# Mutations in a minibinder against a bacterial DUF3168 domain-containing protein

Target, the DUF3168 domain-containing protein: MTDWYHHPGPDVTAHYQGIAALLRALPGLRGGVHVGNVPATLPQDTAGRVYPYAVIWAGILSPVPDDDVSGRIYQAGQTGEFTVTVASGDWTWTTGAARDVKHALTDALDGRVKPQRLQQSIAQVMTDPAERPARYYIPLTWTLTDHA

Starting minibinder, 93 residues: SHVEESPETRAQMRRLGFESPQFLAEVARLAEGPMTPEKIEDIREMLIENGLFMADQLDDEREGETEAELRARISPFADLALRIALAERGLLN

Predicted structure:
Amino acid sequence: MTDWYHHPGPDVTAHYQGIAALLRALPGLRGGVHVGNVPATLPQDTAGRVYPYAVIWAGILSPVPDDDVSGRIYQAGQTGEFTVTVASGDWTWTTGAARDVKHALTDALDGRVKPQRLQQSIAQVMTDPAERPARYYIPLTWTLTDHA
Amino acid sequence: SHVEESPETRAQMRRLGFESPQFLAEVARLAEGPMTPEKIEDIREMLIENGLFMADQLDDEREGETEAELRARISPFADLALRIALAERGLLN
């Protein structure tokens, strides 16, 4: 089964490569920046706490309709959402790294990247009690807009 | 700076995440076992760092405010949250 409607063009890939580069410049993400997966093993301190890392959950972009002209998608550009999950083995490491990510991504790519304000206003540290090594994570949702 | 228990103070505590179930569960986990002065300070720092994150999320930072000034503004609420947590465990006095 082929679902070609859900695979945006190559320029979306360039935007996510740019987002990853911005996050990889953050010195506090010793666990790295990952796209679409979480490695089976991650670096830890001597106490077994996983160092901070980020995971980019890329989204597709959808056409933005032109309200004053019938549905010419190519004239309106594209917009969509993506999520960066910030995680570590320590609650305060995760909150510190999340602040760094927010500061790095807000208005990034010439204003193309904005916080998704509804989700981010209620985002908080989450944990799965069964997960070992322990993880404390915050999913942060962003909008990505690419105008023609 | 000083804060009193009031509806306004409790609203700020909720905004800073100090009443969330996930946060309270983490405080309870950290409070397991002997409550040493080092552990109390670790919990206090966690409260402050979480408050800094929540303030940043809410754009609650004031124009021209330094990181140190923001931390100082949040610290009284973190101290109140710590005092409540210690009282609930019978550790005040």
């Amino acid at each position: 089964m082929t679902d070609w409607y859900h695979h945006p063009g190559p320029d979306v890939t360039a935007h996510y490569q740019g987002i990853a580069a911005l996050l990889r410049a953050l010195p506090g993400l010793r666990g790295g920046v990952h796209v679409g997966n979480v490695p089976a093993t991650l670096p830890q301190d001597t106490a077994g706490r996983v160092y901070p890392y980020a995971v980019i959950w890329a989204g597709i972009l959808s056409p933005v309709p032109d309200d004053d002209v019938s549905g010419r998608i190519y004239q309106a550009g594209q917009t969509g959402e993506f999520t960066v999950t910030v995680a570590s083995g320590d609650w305060t490491w995760t909150t510190g790294a999340a602040r760094d990510v927010k500061h790095a991504l807000t208005d990034a790519l010439d204003g193309r990247v904005k916080p998704q304000r509804l989700q981010q206003s209620i985002a908080q540290v989450m944990t799965d009690p069964a997960e070992r090594p322990a993880r404390y994570y915050i999913p942060l949702t962003w909008t990505l807009t690419d105008h023609a | 700076s000083h804060v009193e228990e009031s509806p306004e103070t409790r609203a700020q505590m909720r905004r800073l995440g100090f009443e969330s179930p996930q946060f309270l569960a983490e405080v309870a986990r950290l409070a397991e076992g002997p409550m040493t002065p080092e552990k109390i300070e670790d919990i206090r720092e966690m409260l402050i760092e979480n408050g800094l994150f929540m303030a940043d999320q809410l754009d609650d930072e004031r124009e021209g405010e330094t990181e140190a000034e923001l931390r100082a503004r949040i610290s009284p609420f973190a101290d109140l949250a710590l005092r409540i947590a210690l009282a609930e465990r019978g550790l005040l006095n």

The site combined a largely nonpolar surface around target W91, T95, A98, Y136 and I138 with a polar flank formed by target R99, K102 and H103 and the stretch from Q120 to Q124. Binder helix 2 lay against target W91 and Y136, while helix 3 ran from W91 to the polar flank. All structures and outcomes here were computed rather than measured, and real binding may differ.

Each mutant was compared with the parent sequence, the best design at that point.

## D56→N

The predicted verdict on D56→N was strongly destabilizing for binding. Binder D56, in helix 3, had formed a salt bridge with target R99 and hydrogen bonds with H103 and, through backbone, K102. The mutant could not be placed reliably. Asparagine has nearly the same shape, so the missing charge was the likely cause.

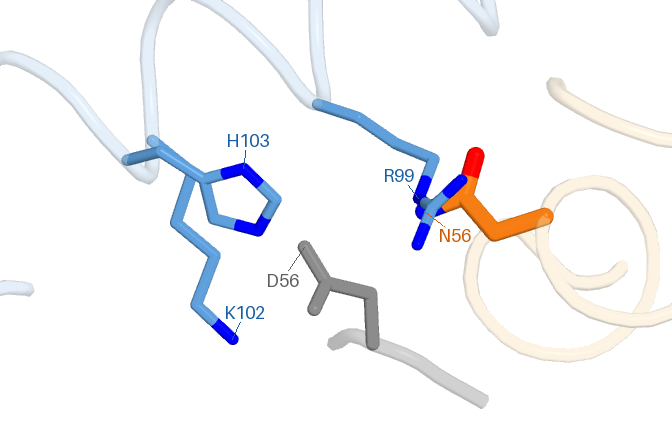
Binder D56→N laid onto the parent pose near target R99, K102 and H103, with the old side chain gray, the new one orange and target residues blue. Dashes in these pictures mark polar contacts in a single prediction; some don't hold up in repeat predictions, and the text doesn't count them.

## Q57→Y

For the binder carrying Q57→Y, modelled association was heavily disfavored relative to the parent sequence. Binder Q57, in helix 3, had rested against target Q120 and hydrogen-bonded to the backbone of Q120 and A123. No dependable complex emerged with tyrosine, which probably could not reproduce the fit of the slender amide.

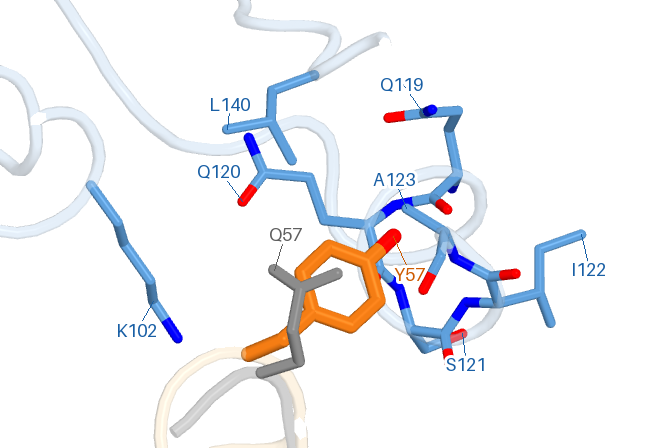
Binder Q57→Y laid onto the parent pose, with target K102, Q120, A123 and L140.

## N50→Q

With N50→Q installed, the design was predicted to be a roughly equivalent binder, and the mutation was not kept. Both amides hydrogen-bonded from helix 3 to target W91, which may explain why the extra length was tolerated. Binder L58 gained a contact with target S121, without evident benefit.

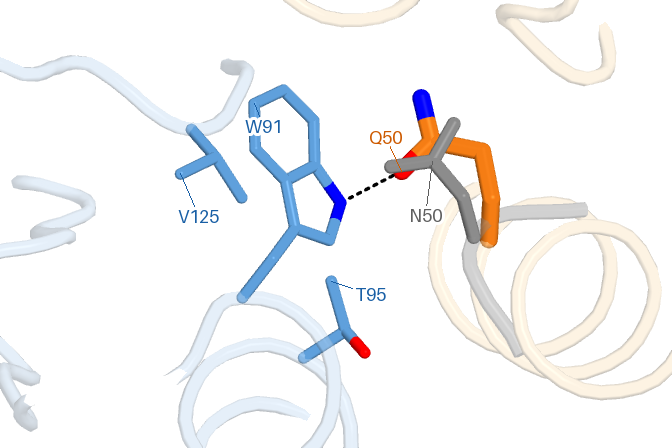
Binder N50→Q with target W91, T95 and V125.

## M46→V

M46→V sharply reduced predicted affinity. Binder M46, in helix 3, had lain against target W91 and T92, and the mutant had no trustworthy placement. Valine was probably too short to cover that surface, and its branched side chain is also less suited to a helix.

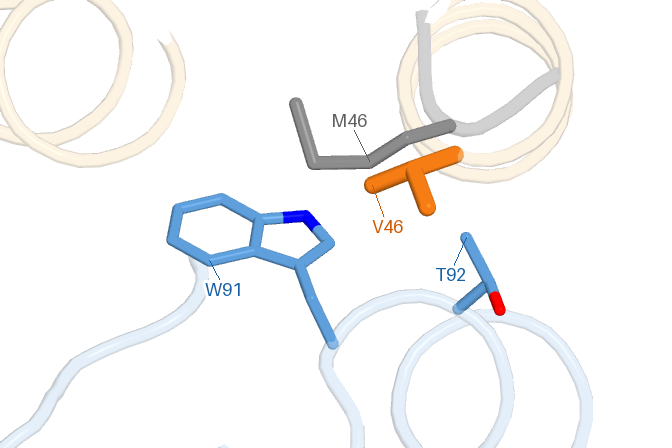
Binder M46→V overlaid on the parent pose, with target W91 and T92.

## F53→I

The computed verdict on F53→I was a large destabilization of binding. From helix 3, the binder's ring had nestled among target T95, A98, R99 and I138. Isoleucine left the binding mode uncertain, suggesting that nonpolar character alone could not replace the ring's reach and flat face.

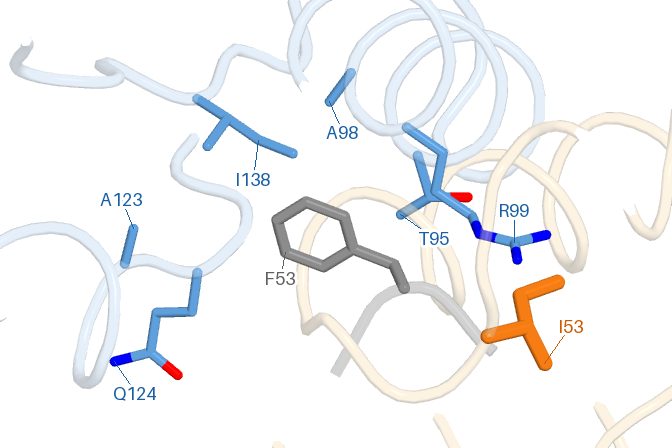
Binder F53→I overlaid on the parent pose, with target T95, A98, R99 and I138.

## E26→P

With E26→P, association was expected to be far less favorable than for the parent sequence. Binder E26 had leaned on target W91 and Y136 and hydrogen-bonded to the latter. No convincing complex was obtained. Proline lacks the carboxylate and may also have distorted helix 2.

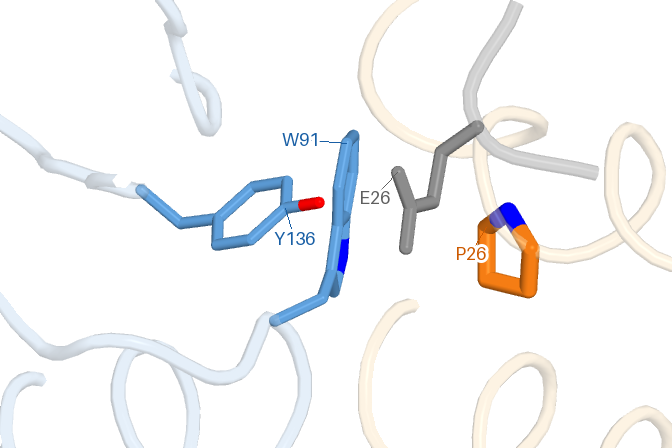
Binder E26→P laid onto the parent pose, with target W91 and Y136.

## R29→D

Installing R29→D gave a much inferior binder in the prediction. Binder R29, in helix 2, had also hydrogen-bonded to target Y136. The mutant's position was unresolved, but aspartate was plausibly too short to keep that bond, and it put a negative charge one turn from binder E26.

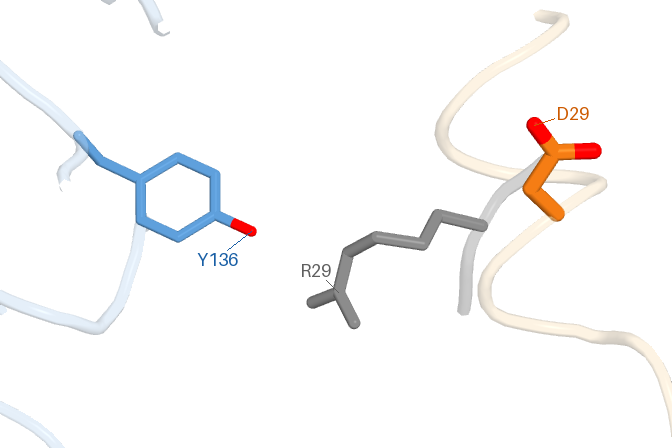
Binder R29→D overlaid on the parent pose, with target Y136.

## Q57→L

Q57→L was a strongly affinity-reducing mutation in the model, and it yielded no reliable complex. Leucine is close to glutamine in size but cannot make its side-chain hydrogen bonds to the backbone of target Q120 and A123. Together with the tyrosine mutant, this pointed to a need for the amide.

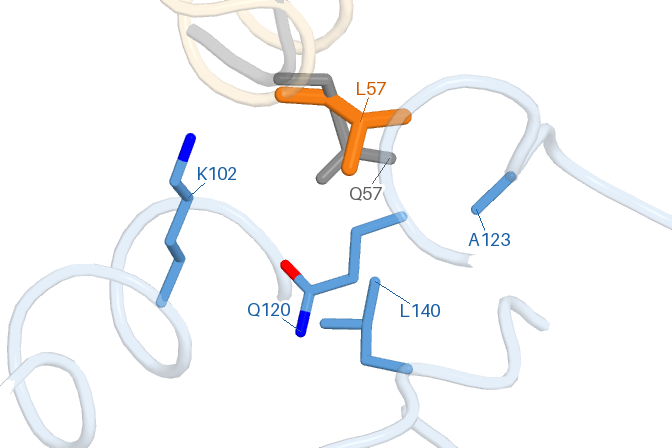
Binder Q57→L laid onto the parent pose, with target K102, Q120, A123 and L140.

## L30→R

The predicted verdict on L30→R was stabilizing for binding, and this mutant became the parent sequence. Binder L30, in helix 2, had made no consistent contact with the target. Arginine formed a salt bridge with target D90 and a hydrogen bond to T92, so its length and positive charge probably extended the interface. Binder D56 also settled against target R99 and K102.

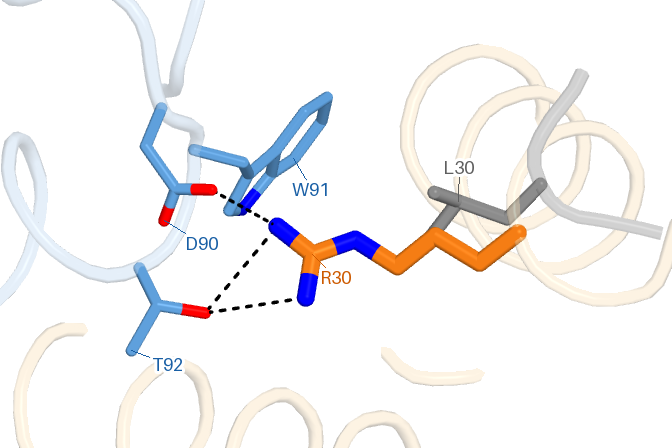
Binder L30→R with target D90, W91 and T92.

## F23→L

For the binder carrying F23→L, computed association was strongly favored over the parent sequence, and the mutation was carried forward. Both side chains reached from helix 2 to target W91, and binder N50 now pressed against that tryptophan too. The smaller leucine may have allowed a closer fit, although the contacts did not fully explain so large a gain.

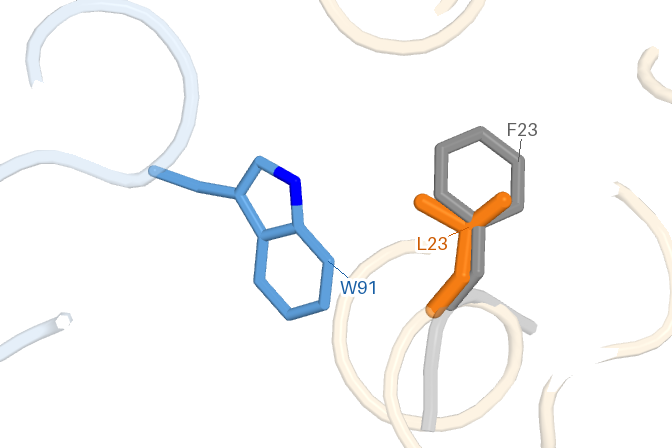
Binder F23→L with target W91.

## N50→L

With N50→L installed, the design was expected to be a far poorer binder. Binder N50 had hydrogen-bonded to target W91 and fitted against W91 and T95, whereas leucine only grazed T95. Binder F53 also lost contact with target T95 and A123, and binder D56 lost its packing against target R99. Since glutamine had been tolerated in the starting sequence, an amide here probably helped seat helix 3.

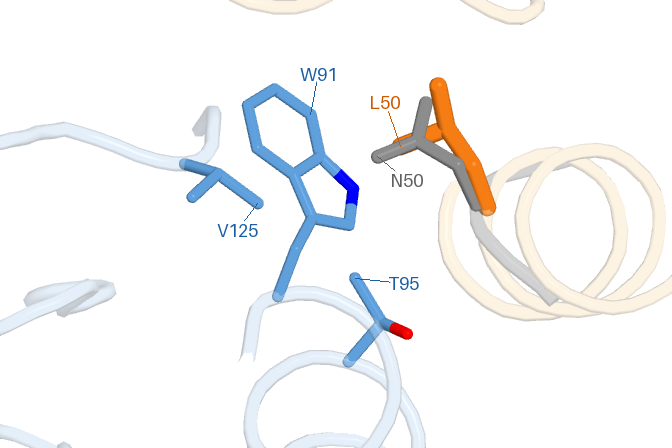
Binder N50→L with target W91, T95 and V125.

## L58→E

L58→E greatly lowered modelled affinity. Binder L58, in helix 3, had only brushed target S121, and the mutant could not be positioned with confidence, so the contacts did not explain the loss. Added negative charge near binder D56 and D59 was one possible cause.

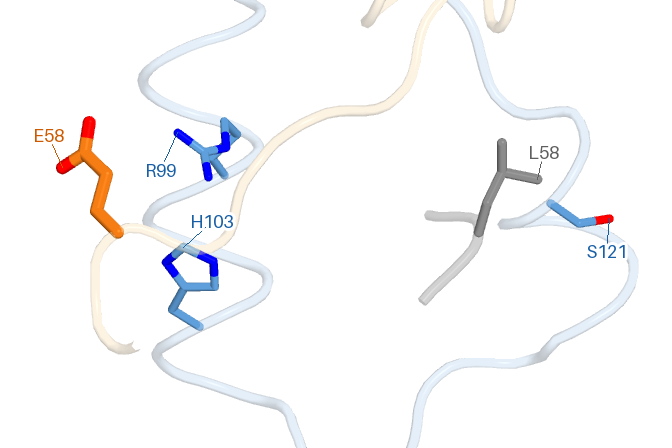
Binder L58→E overlaid on the parent pose, with target R99, H103 and S121.

## E49→S

The computed verdict on E49→S was stabilizing for binding, and the mutation joined the parent sequence. Binder E49, in helix 3, had rested on target T92, while serine instead hydrogen-bonded to target T95. A small hydroxyl probably suited this uncharged pair of threonines better than a carboxylate, which is costly to shield from water.

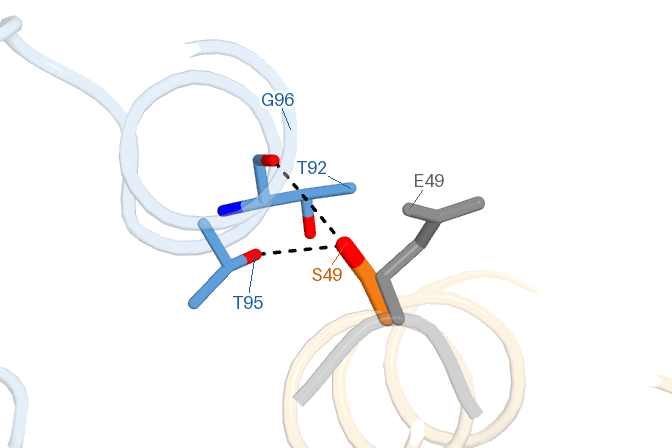
Binder E49→S with target T92, T95 and G96.

## F53→K

For the binder carrying F53→K, predicted association was strongly disfavored relative to the parent sequence. The binder's ring had by then been in contact with target T95, A98, R99, A123, I138 and L140. Lysine gave no credible complex, presumably because it removed the ring and brought a positive charge into a nonpolar patch beside target R99.

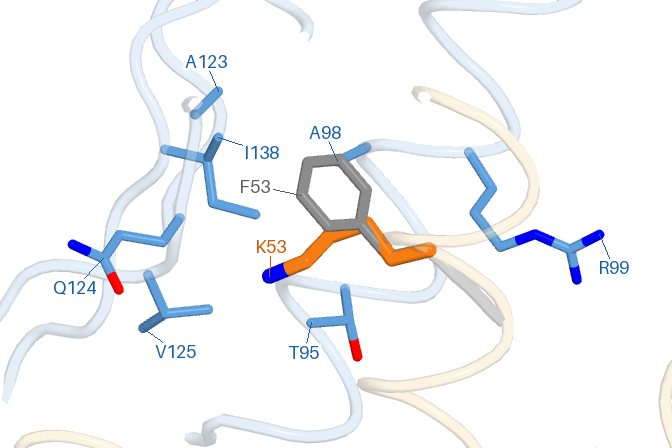
Binder F53→K laid onto the parent pose, with target T95, A98, R99, A123 and I138.

## E45→N

Installing E45→N gave a comparable binder in the prediction, so the parent sequence stood. Either side chain at this helix 3 position merely skimmed target T92, which suggested that the charge contributed little.

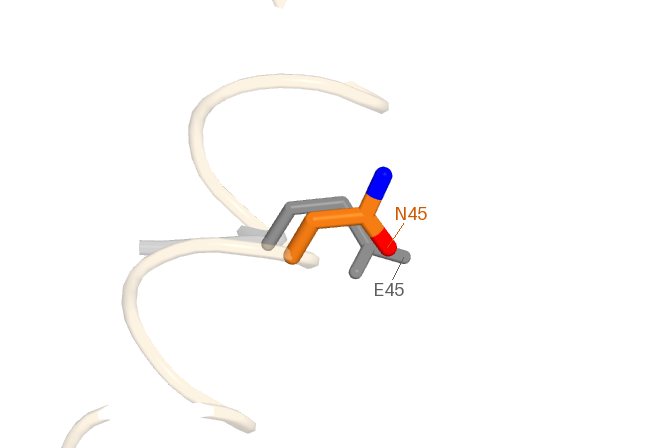
Binder E45→N, with no target residue close enough to be drawn.

## L58→Y

L58→Y was about neutral for predicted affinity and was not retained. Like leucine, tyrosine made only glancing contact with target S121. Tolerance of this larger residue suggested that glutamate's problem had been charge or lost nonpolar character.

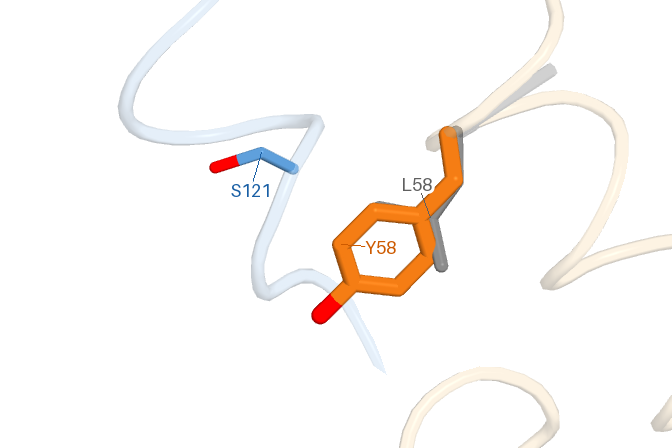
Binder L58→Y with target S121.

## F23→L, L30→R and E49→S together

The best design of the series carried these three mutations. It was predicted to bind far better than the starting sequence, and its interface was modelled with confidence.

Final sequence: SHVEESPETRAQMRRLGFESPQLLAEVARRAEGPMTPEKIEDIREMLISNGLFMADQLDDEREGETEAELRARISPFADLALRIALAERGLLN

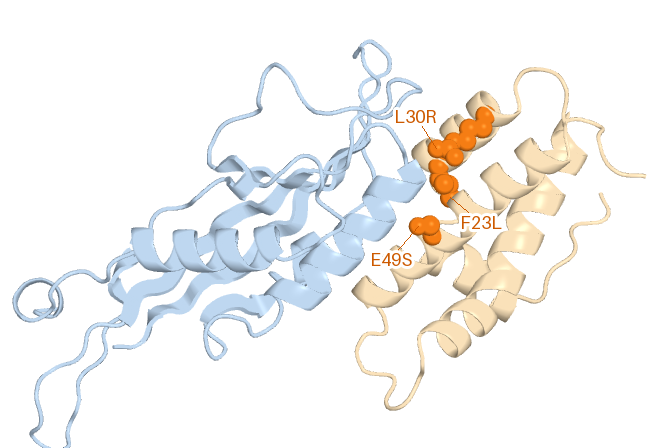
The whole final complex, with the target pale blue, the binder pale orange and the side chains at F23→L, L30→R and E49→S as orange spheres.

## What the target wanted from a binder

On binder helix 3, the predictions favored phenylalanine at 53 for the patch around target A98 and I138, and aspartate at 56 facing target R99. They also favored a long nonpolar methionine at 46 and an amide at 50 against target W91, a small hydroxyl at 49 for target T95, and glutamine at 57. In the final complex, that glutamine lay against target K102 and Q120 without its earlier backbone hydrogen bonds, so its shape may have mattered too.

On binder helix 2, they favored leucine over phenylalanine at 23 beside target W91, glutamate at 26 and arginine at 29 for hydrogen bonds to target Y136, and arginine at 30 to pair with target D90.

Binder position 45 tolerated asparagine, and 58 tolerated tyrosine but not glutamate. Elsewhere on the binder, the predictions argued against removing the charge at 56, the ring at 53 or the amides at 50 and 57, and against valine at 46, aspartate at 29 or proline at 26.